Designing a minibinder for a Pyrobaculum ArsR-family regulator

The target is a transcriptional regulator of the ArsR family from Pyrobaculum, or possibly one domain of that protein.

Target sequence: MARAKSATSLSDPRRAEILKLIEENGPLTQSQIAKAMGMTWGQVQWHLYVLERDRKVRRVVKDGVTYYVSANASIDLLLE

The site is mostly helical. It comprises the target's loop residue Thr40, a stretch presenting Trp41, Gly42, Gln43, Gln45, Trp46, Tyr49, Val50 and Arg53, and the nearby Arg15. The binder is a 66-residue minibinder with three helices.

Starting binder sequence: SSEEELIELTEAEMEAVAKEVAKAFRAYEKNPGDESPMEKVVDMMDKYPNKQQEKIFDLAYKYLNS

Modelled complex:
């Protein structure tokens, strides 16, 4: 674990900002993240894939729409 | 957003790119310390419309899950 040489999921400043955006704003779709960050859809997908694999965010599907939430987010963020 | 600055792909081209994306994500999963395969495919796709990027990833996701 400690020897993992990944560029940590948060070493990219844009990816760290994406995580912060999600933590502060609750559930967000990928398109909302792309718009807020000024990134292409694919750039956001790359960062979200890394964040999800590193257990910093999770996907939640509600009524066919995929949202990203912080891995530690309470269910309250979704139910608001 | 201006179409003249973007490259639009055919369906077959999107499928080919999706296979490359899936390969890159598999490479990342085998060696998470190296994000360069994912970075390269995303950089290549920056010139495609966002709607096509989304479709490409939908296709790649199917390849990853199969």
């Amino acid at each position: 674990m400690a020897r993992a040489k990944s560029a940590t999921s948060l070493s990219d400043p844009r990816r760290a900002e994406i995580l912060k955006l999600i933590e502060e704003n609750g559930p967000l779709t990928q398109s909302q993240i792309a718009k807020a960050m000024g990134m292409t859809w694919g750039q956001v997908q790359w960062h979200l894939y890394v964040l999800e694999r590193d257990r910093k965010v999770r996907r939640v599907v509600k009524d066919g729409v995929t949202y990203y939430v912080s891995a530690n987010a309470s269910i309250d963020l979704l139910l608001e | 957003s201006s179409e003249e600055e973007l490259i639009e792909l055919t369906e077959a081209e999107m499928e080919a790119v999706a296979k490359e994306v899936a390969k890159a994500f598999r490479a990342y999963e085998k060696n998470p310390g190296d994000e360069s395969p994912m970075e390269k495919v995303v950089d290549m796709m920056d010139k495609y419309p966002n709607k096509q990027q989304e479709k490409i990833f939908d296709l790649a996701y199917k390849y990853l899950n199969s």

At the outset, binder helix 1 faces the target's Tyr49, Val50 and Arg53, helix 2 runs from Arg15 past Trp46 to Thr40, and helix 3 lies around Trp41. Every structure, gain, loss and neutral effect described here is a computed estimate, not a measurement. Each variant is built on the best design so far, the current lead, and compared with it. Substituted positions always belong to the binder, and their contact partners to the target.

Variant 1. Ser66→Gln changes the binder's last residue, which has no lasting contact with the target. Predicted affinity increases, and this variant becomes the current lead. The glutamine also stays clear of the target, so the contacts do not explain the gain.

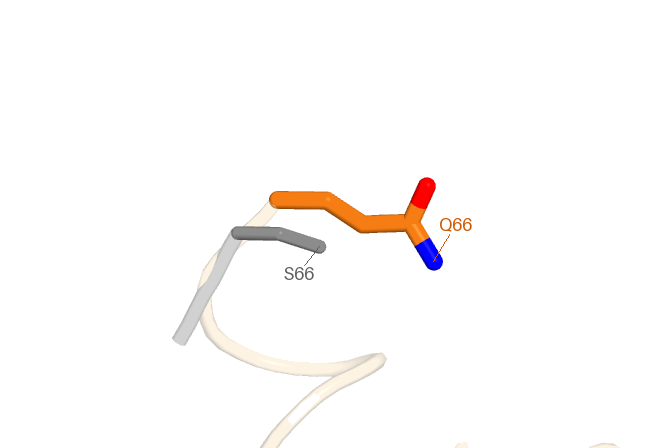
Ser66→Gln, with the old binder overlaid on the new pose, the old side chain gray and the new one orange; target residues, blue in these close-ups, are too distant to appear. In every panel, a dashed line is a polar contact in that particular model; a bond that most other predictions lack is treated as absent in the text.

Variant 2. In Tyr28→Leu + Asn50→Tyr, the tyrosine being replaced rests against Tyr49, Val50 and Arg53, while the asparagine touches Trp41 and hydrogen-bonds to its backbone. The pair is predicted to be strongly deleterious and is dropped. No reliable binding arrangement emerges. Losing an aromatic ring at one end of the interface and crowding a backbone hydrogen-bond site at the other could each be responsible.

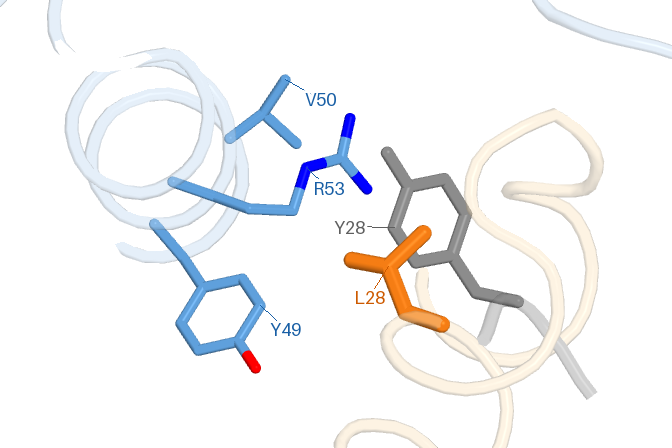
Position 28 in Tyr28→Leu, with the target's Tyr49, Val50 and Arg53.

Variant 3. Glu35→Trp replaces a helix 2 residue that forms a salt bridge with Arg15 and lies against Trp46. This is expected to hurt greatly, and the current lead stands. The binder can no longer be placed with confidence. A bulky, neutral indole cannot pair with arginine's charge as a carboxylate does, and it may also fit poorly.

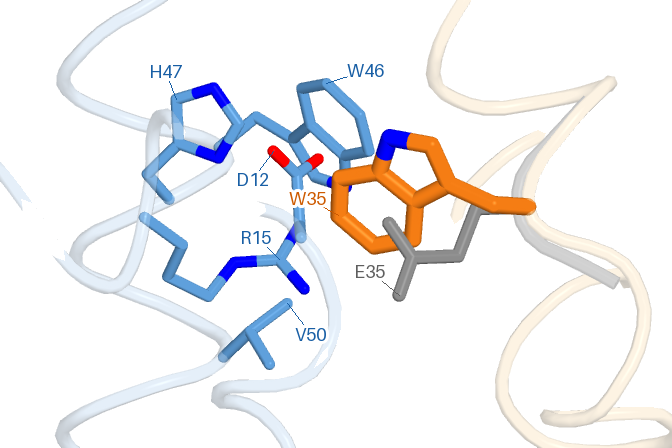
Glu35→Trp overlaid on the earlier pose, among the target's Asp12, Arg15, Trp46, His47 and Val50.

Variant 4. Tyr28→Phe + Glu54→Lys removes a hydroxyl from the ring beside Tyr49, Val50 and Arg53, and reverses the charge of a helix 3 residue touching Trp41. The combination is predicted to be beneficial, and both substitutions enter the current lead. Phe28 meets Trp46, Tyr49 and Arg53, and Lys54 still touches Trp41, though the binder's Val42 loses contact with Gly42. Phenylalanine may nestle better among the aromatic rings, and lysine can interact favorably with an indole face, but their contributions cannot be separated.

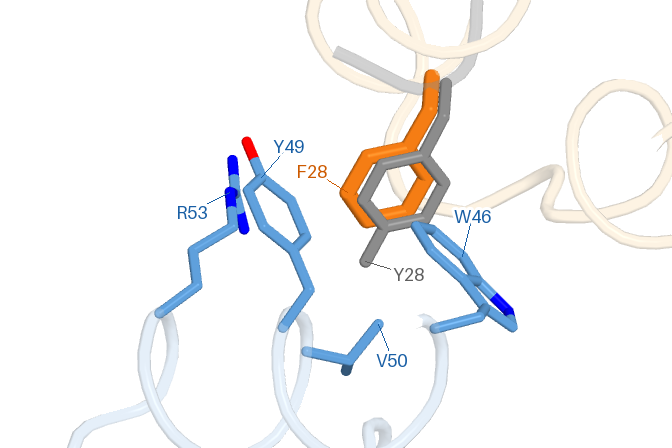
Tyr28→Phe beside the target's Trp46, Tyr49, Val50 and Arg53.

Variant 5. Glu35→Phe + Tyr61→Asp alters the glutamate that pairs with Arg15 and hydrogen-bonds to Trp46, along with a helix 3 tyrosine that touches and hydrogen-bonds to Gln45. Predicted affinity decreases sharply, and neither substitution is kept. The modelled complex is too uncertain for its contacts to be read. Phenylalanine cannot supply glutamate's polar interactions, and aspartate may be too short to stand in for tyrosine.

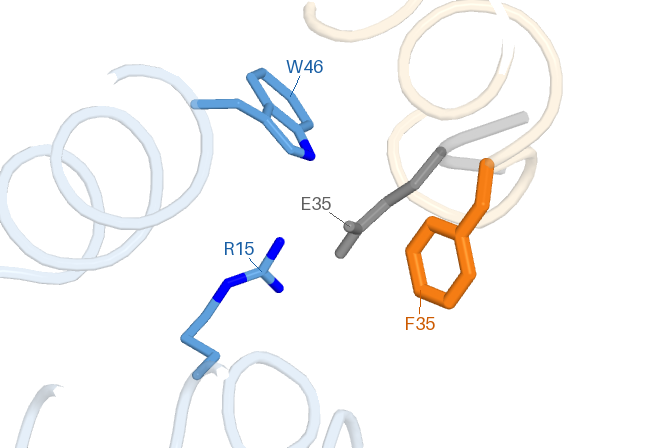
Glu35→Phe overlaid on the earlier pose, with the target's Arg15 and Trp46.

Variant 6. Phe57→Trp enlarges a helix 3 ring that sits against Trp41, Gly42 and Gln45. The substitution is predicted to diminish binding severely and is set aside. Trp57 keeps Gln45 and reaches Trp46 but leaves Trp41 and Gly42. Elsewhere, Phe28 parts from Tyr49, and the binder's Gln53 loses its hydrogen bond to Thr40. Glycine, lacking a side chain, leaves a shallow hollow on a helix, and this one seems to suit the smaller ring.

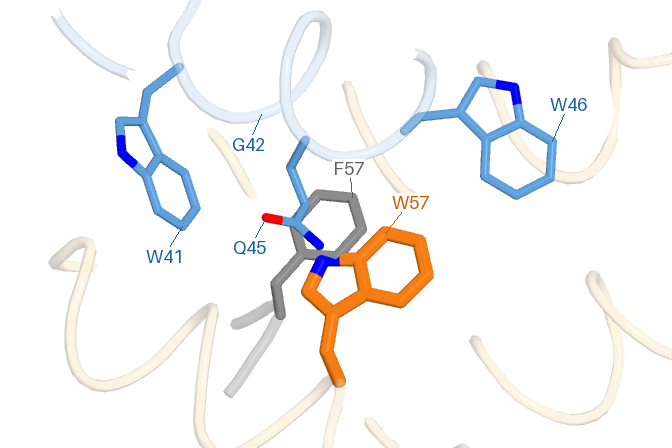
Phe57→Trp with the target's Trp41, Gly42, Gln45 and Trp46.

Variant 7. Asn50→Thr + Phe57→Leu changes the asparagine bonded to the Trp41 backbone and the ring contacting Trp41, Gly42 and Gln45. Together they are expected to hurt considerably, so the current lead is unchanged. Thr50 touches Trp41 without the hydrogen bond, and Leu57 misses Gly42. The binder moves, picking up some nonpolar contacts but losing the hydrogen bonds from its Asp46 to Gln43 and its Gln53 to Thr40. Either smaller side chain may seat helix 3 less well.

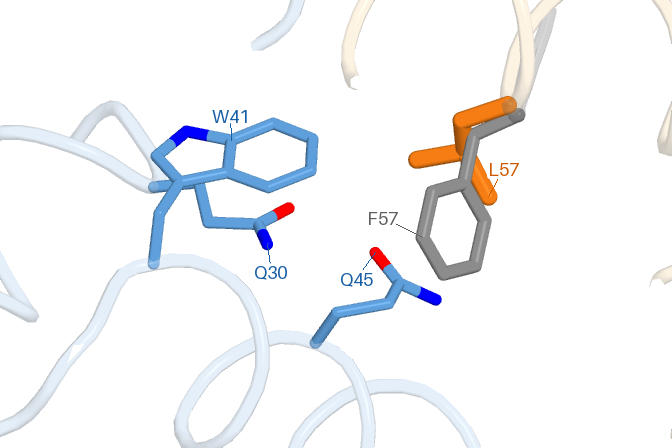
Phe57→Leu, with the old binder overlaid on the new pose, near the target's Gln30, Trp41 and Gln45.

Variant 8. Glu29→Met + Glu35→Asn neutralizes two acids. Glu29, in helix 1, hydrogen-bonds to Tyr49 and forms a salt bridge with Arg53, while Glu35 engages Arg15 and Trp46. Predicted affinity decreases, and the pair is not retained. Met29 still touches Arg53 and Asn35 still touches Trp46, but their salt bridges and hydrogen bonds are gone. The binder settles differently, with Phe28 off Tyr49 and Arg53. Lost charge pairing at either position is a plausible cause.

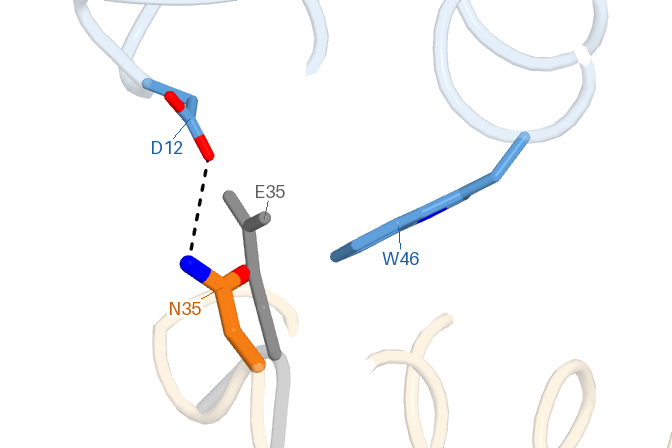
Glu35→Asn, with the old binder overlaid on the new pose, beside the target's Asp12 and Trp46.

Variant 9. Glu35→Ile puts a branched hydrocarbon in place of the carboxylate that interacts with Arg15 and Trp46. On its own, this is predicted to be highly deleterious, and the current lead keeps Glu35. Ile35 maintains contact with Trp46 but forms neither salt bridge nor hydrogen bond, and the repositioned binder loses the contact between Phe28 and Arg53. Nonpolar contact with the indole is apparently not enough here.

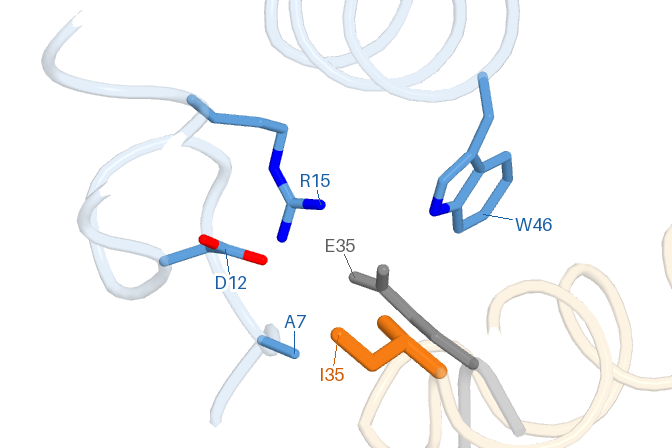
Glu35→Ile among the target's Ala7, Asp12, Arg15 and Trp46.

Variant 10. Glu35→Ala + Met38→Tyr trims away the partner of Arg15 and Trp46 and enlarges a helix 2 methionine that also lies on Trp46. A large decrease in affinity is predicted, and both substitutions are discarded. Ala35 makes no sustained contact, while Tyr38 touches Trp46 and hydrogen-bonds to Gln43. As the binder readjusts, its Val42 leaves Trp46 and Phe28 leaves Tyr49. The new hydrogen bond seems not to offset these losses, though the tyrosine's own effect is unknown.

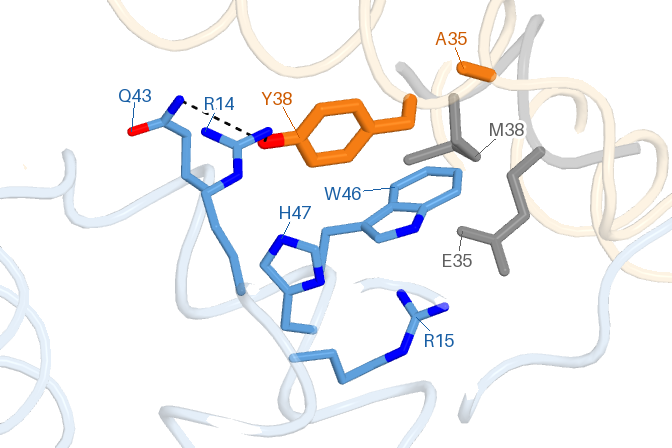
Glu35→Ala + Met38→Tyr with the target's Arg14, Arg15, Gln43, Trp46 and His47.

Variant 11. Glu39→Asn + Asp43→Asn turns two helix 2 acids into amides. In the current lead, Glu39 lies near the similarly charged Asp12, and Asp43 has no persistent partner. The change is predicted to boost binding, and both substitutions are carried forward. Asn39 hydrogen-bonds to Trp46, and Asn43 to the target's Gln43. Neutral amides can both donate and accept hydrogen bonds, so the gain probably reflects these new bonds, relief of charge repulsion, or both.

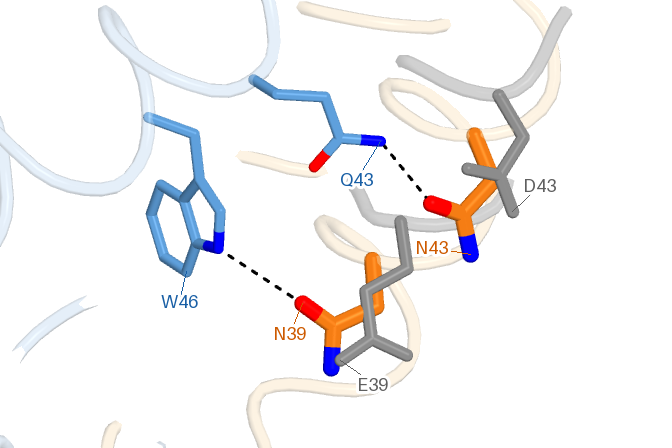
Glu39→Asn + Asp43→Asn facing the target's Gln43 and Trp46.

Variant 12. Asn31→Ala + Phe57→Trp combines a change in a loop residue that makes no regular target contact with enlargement of the ring against Trp41, Gly42 and Gln45. This is expected to hurt, and the current lead stays. Ala31 likewise finds no partner. Trp57 touches Trp41, Gln45 and Trp46 but not Gly42, while the binder's Tyr61 loses its hydrogen bond to Gln45 and its Phe25 leaves Trp46. The larger ring is the likelier cause, although this pair alone cannot establish that.

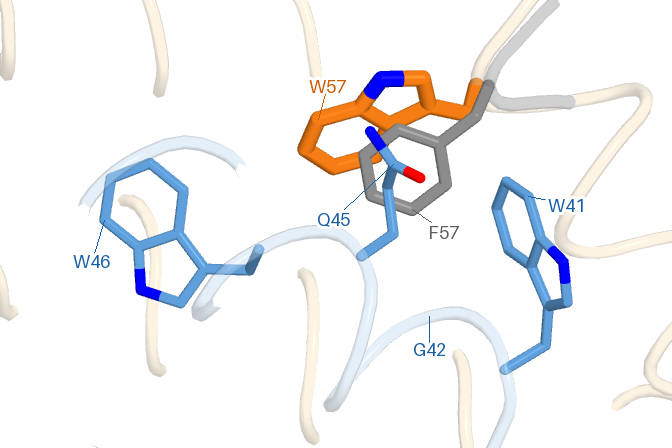
Phe57→Trp in the double variant, with the target's Trp41, Gly42, Gln45 and Trp46.

Variant 13. Phe57→Trp is now made alone in the current lead, where the phenylalanine contacts Trp41, Gly42 and Gln45. Predicted affinity decreases, though less steeply than in variant 6, and Phe57 is retained. Tryptophan again trades Gly42 for Trp46, Tyr61 again loses its bond to Gln45, and Phe28 leaves Tyr49. The indole thus suffices to cause a loss, probably because it fits poorly over the glycine and disturbs other contacts.

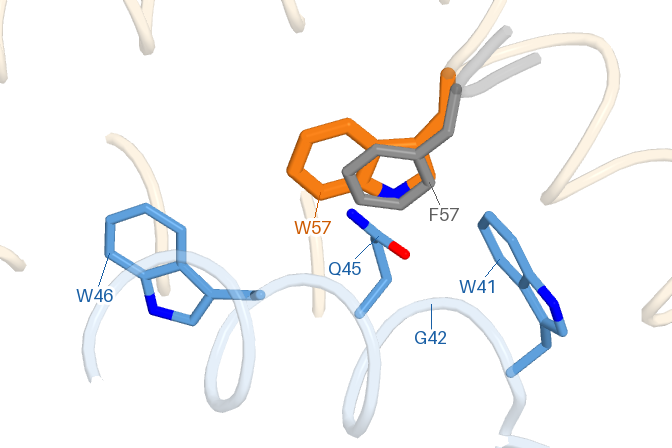
Phe57→Trp as a single substitution, with the target's Trp41, Gly42, Gln45 and Trp46.

Variant 14. Glu35→Asp + Tyr61→Met shortens the acid that meets Arg15 and Trp46, and replaces a tyrosine that hydrogen-bonds to Gln45 and touches Tyr49. The pair is predicted to diminish binding greatly and is not adopted. Asp35 preserves the salt bridge and hydrogen-bonds to Trp46, but sits close to the negative Asp12. Met61 keeps only Tyr49, and the binder's Asn39 and Val42 lose their interactions with Trp46. Charge repulsion, a disturbed helix 2 and the missing tyrosine hydroxyl may all contribute.

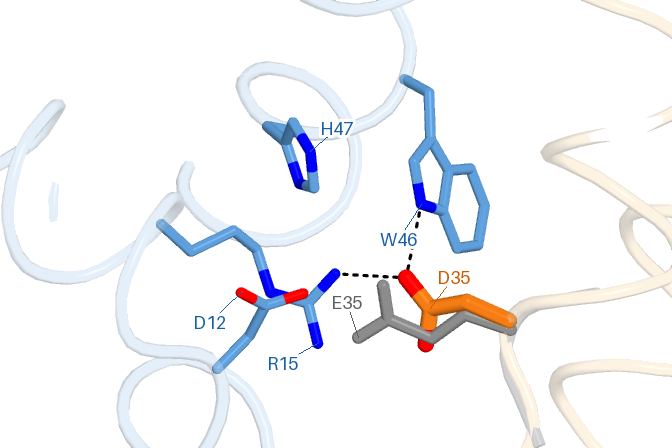
Glu35→Asp, with the old binder overlaid on the new pose, among the target's Asp12, Arg15, Trp46 and His47.

Variant 15. Phe28→Pro + Asn43→Val replaces the ring lying against Trp46, Tyr49 and Arg53, and the amide bonded to the target's Gln43. The predicted effect is strongly deleterious, leaving the current lead in place. No dependable model of the complex results. Proline removes the aromatic surface and may distort helix 1, while valine's side chain cannot hydrogen-bond.

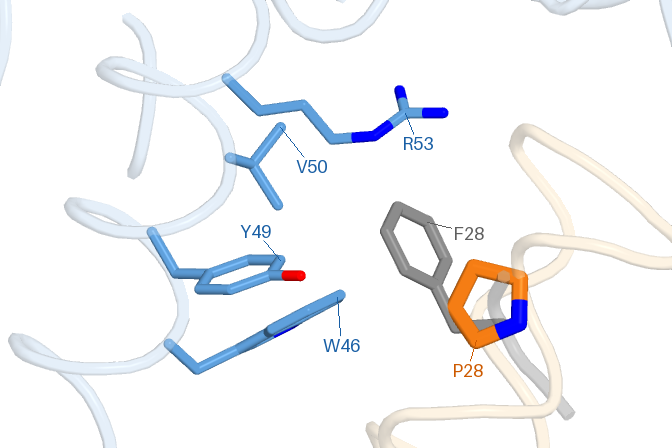
Phe28→Pro overlaid on the earlier pose, with the target's Trp46, Tyr49, Val50 and Arg53.

Variant 16. Glu35→Asp + Lys54→Glu shortens the partner of Arg15 and Trp46 and restores the original acid beside Trp41. These substitutions are expected to hurt badly, and neither is kept. Glu54 still touches Trp41. Asp35 interacts with Arg15 and Trp46 but again lies near Asp12, and Asn39 and Val42 again lose their hold on Trp46. The recurrence suggests that side-chain length matters at position 35 even when the salt bridge survives, although aspartate is never tested alone.

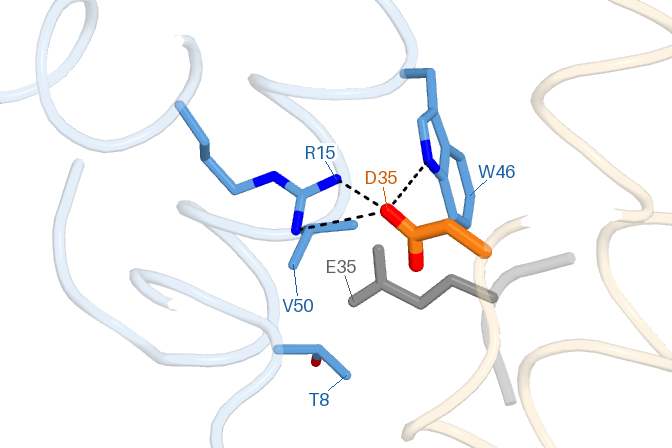
Glu35→Asp with the target's Thr8, Arg15, Trp46 and Val50.

The best design overall is variant 11, which carries Tyr28→Phe + Glu39→Asn + Asp43→Asn + Glu54→Lys + Ser66→Gln. Its predicted binding is far better than that of the starting design, and its interface is modelled with confidence.

Final binder sequence: SSEEELIELTEAEMEAVAKEVAKAFRAFEKNPGDESPMNKVVNMMDKYPNKQQKKIFDLAYKYLNQ

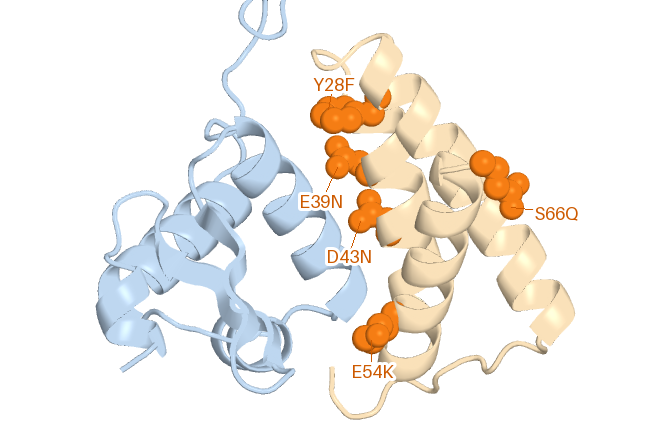
The whole final complex, with the target pale blue, the binder pale orange and the side chains that differ from the start as orange spheres.

The predictions favor a binder that covers the target's exposed aromatic rings and secures their edges with polar contacts. Binder Phe25 and Phe28 lie against Trp46 and Tyr49, with Met38 and Val42 adding nonpolar cover for Trp46. Position 57 favors phenylalanine over Gly42, between Trp41 and Gln45. Position 35 favors glutamate, which pairs with Arg15 without aspartate's close approach to Asp12.

Neutral amides at binder positions 39 and 43 suit Trp46 and Gln43, and lysine at 54 appears compatible with Trp41, though these gains all come from paired substitutions. The best design also retains hydrogen bonds from its Asp46 to Thr40 and Gln43, its Asn50 to the Trp41 backbone, its Gln53 to Thr40 and the Gly42 backbone, and its Tyr61 to Gln45.

The predictions argue most clearly against replacing Glu35 or enlarging Phe57 to tryptophan. With less certainty, since other substitutions accompany them, they also disfavor shrinking position 57, placing acids near Asp12, removing the aromatic ring at 28, and giving up the hydrogen bonds at 50 and 61.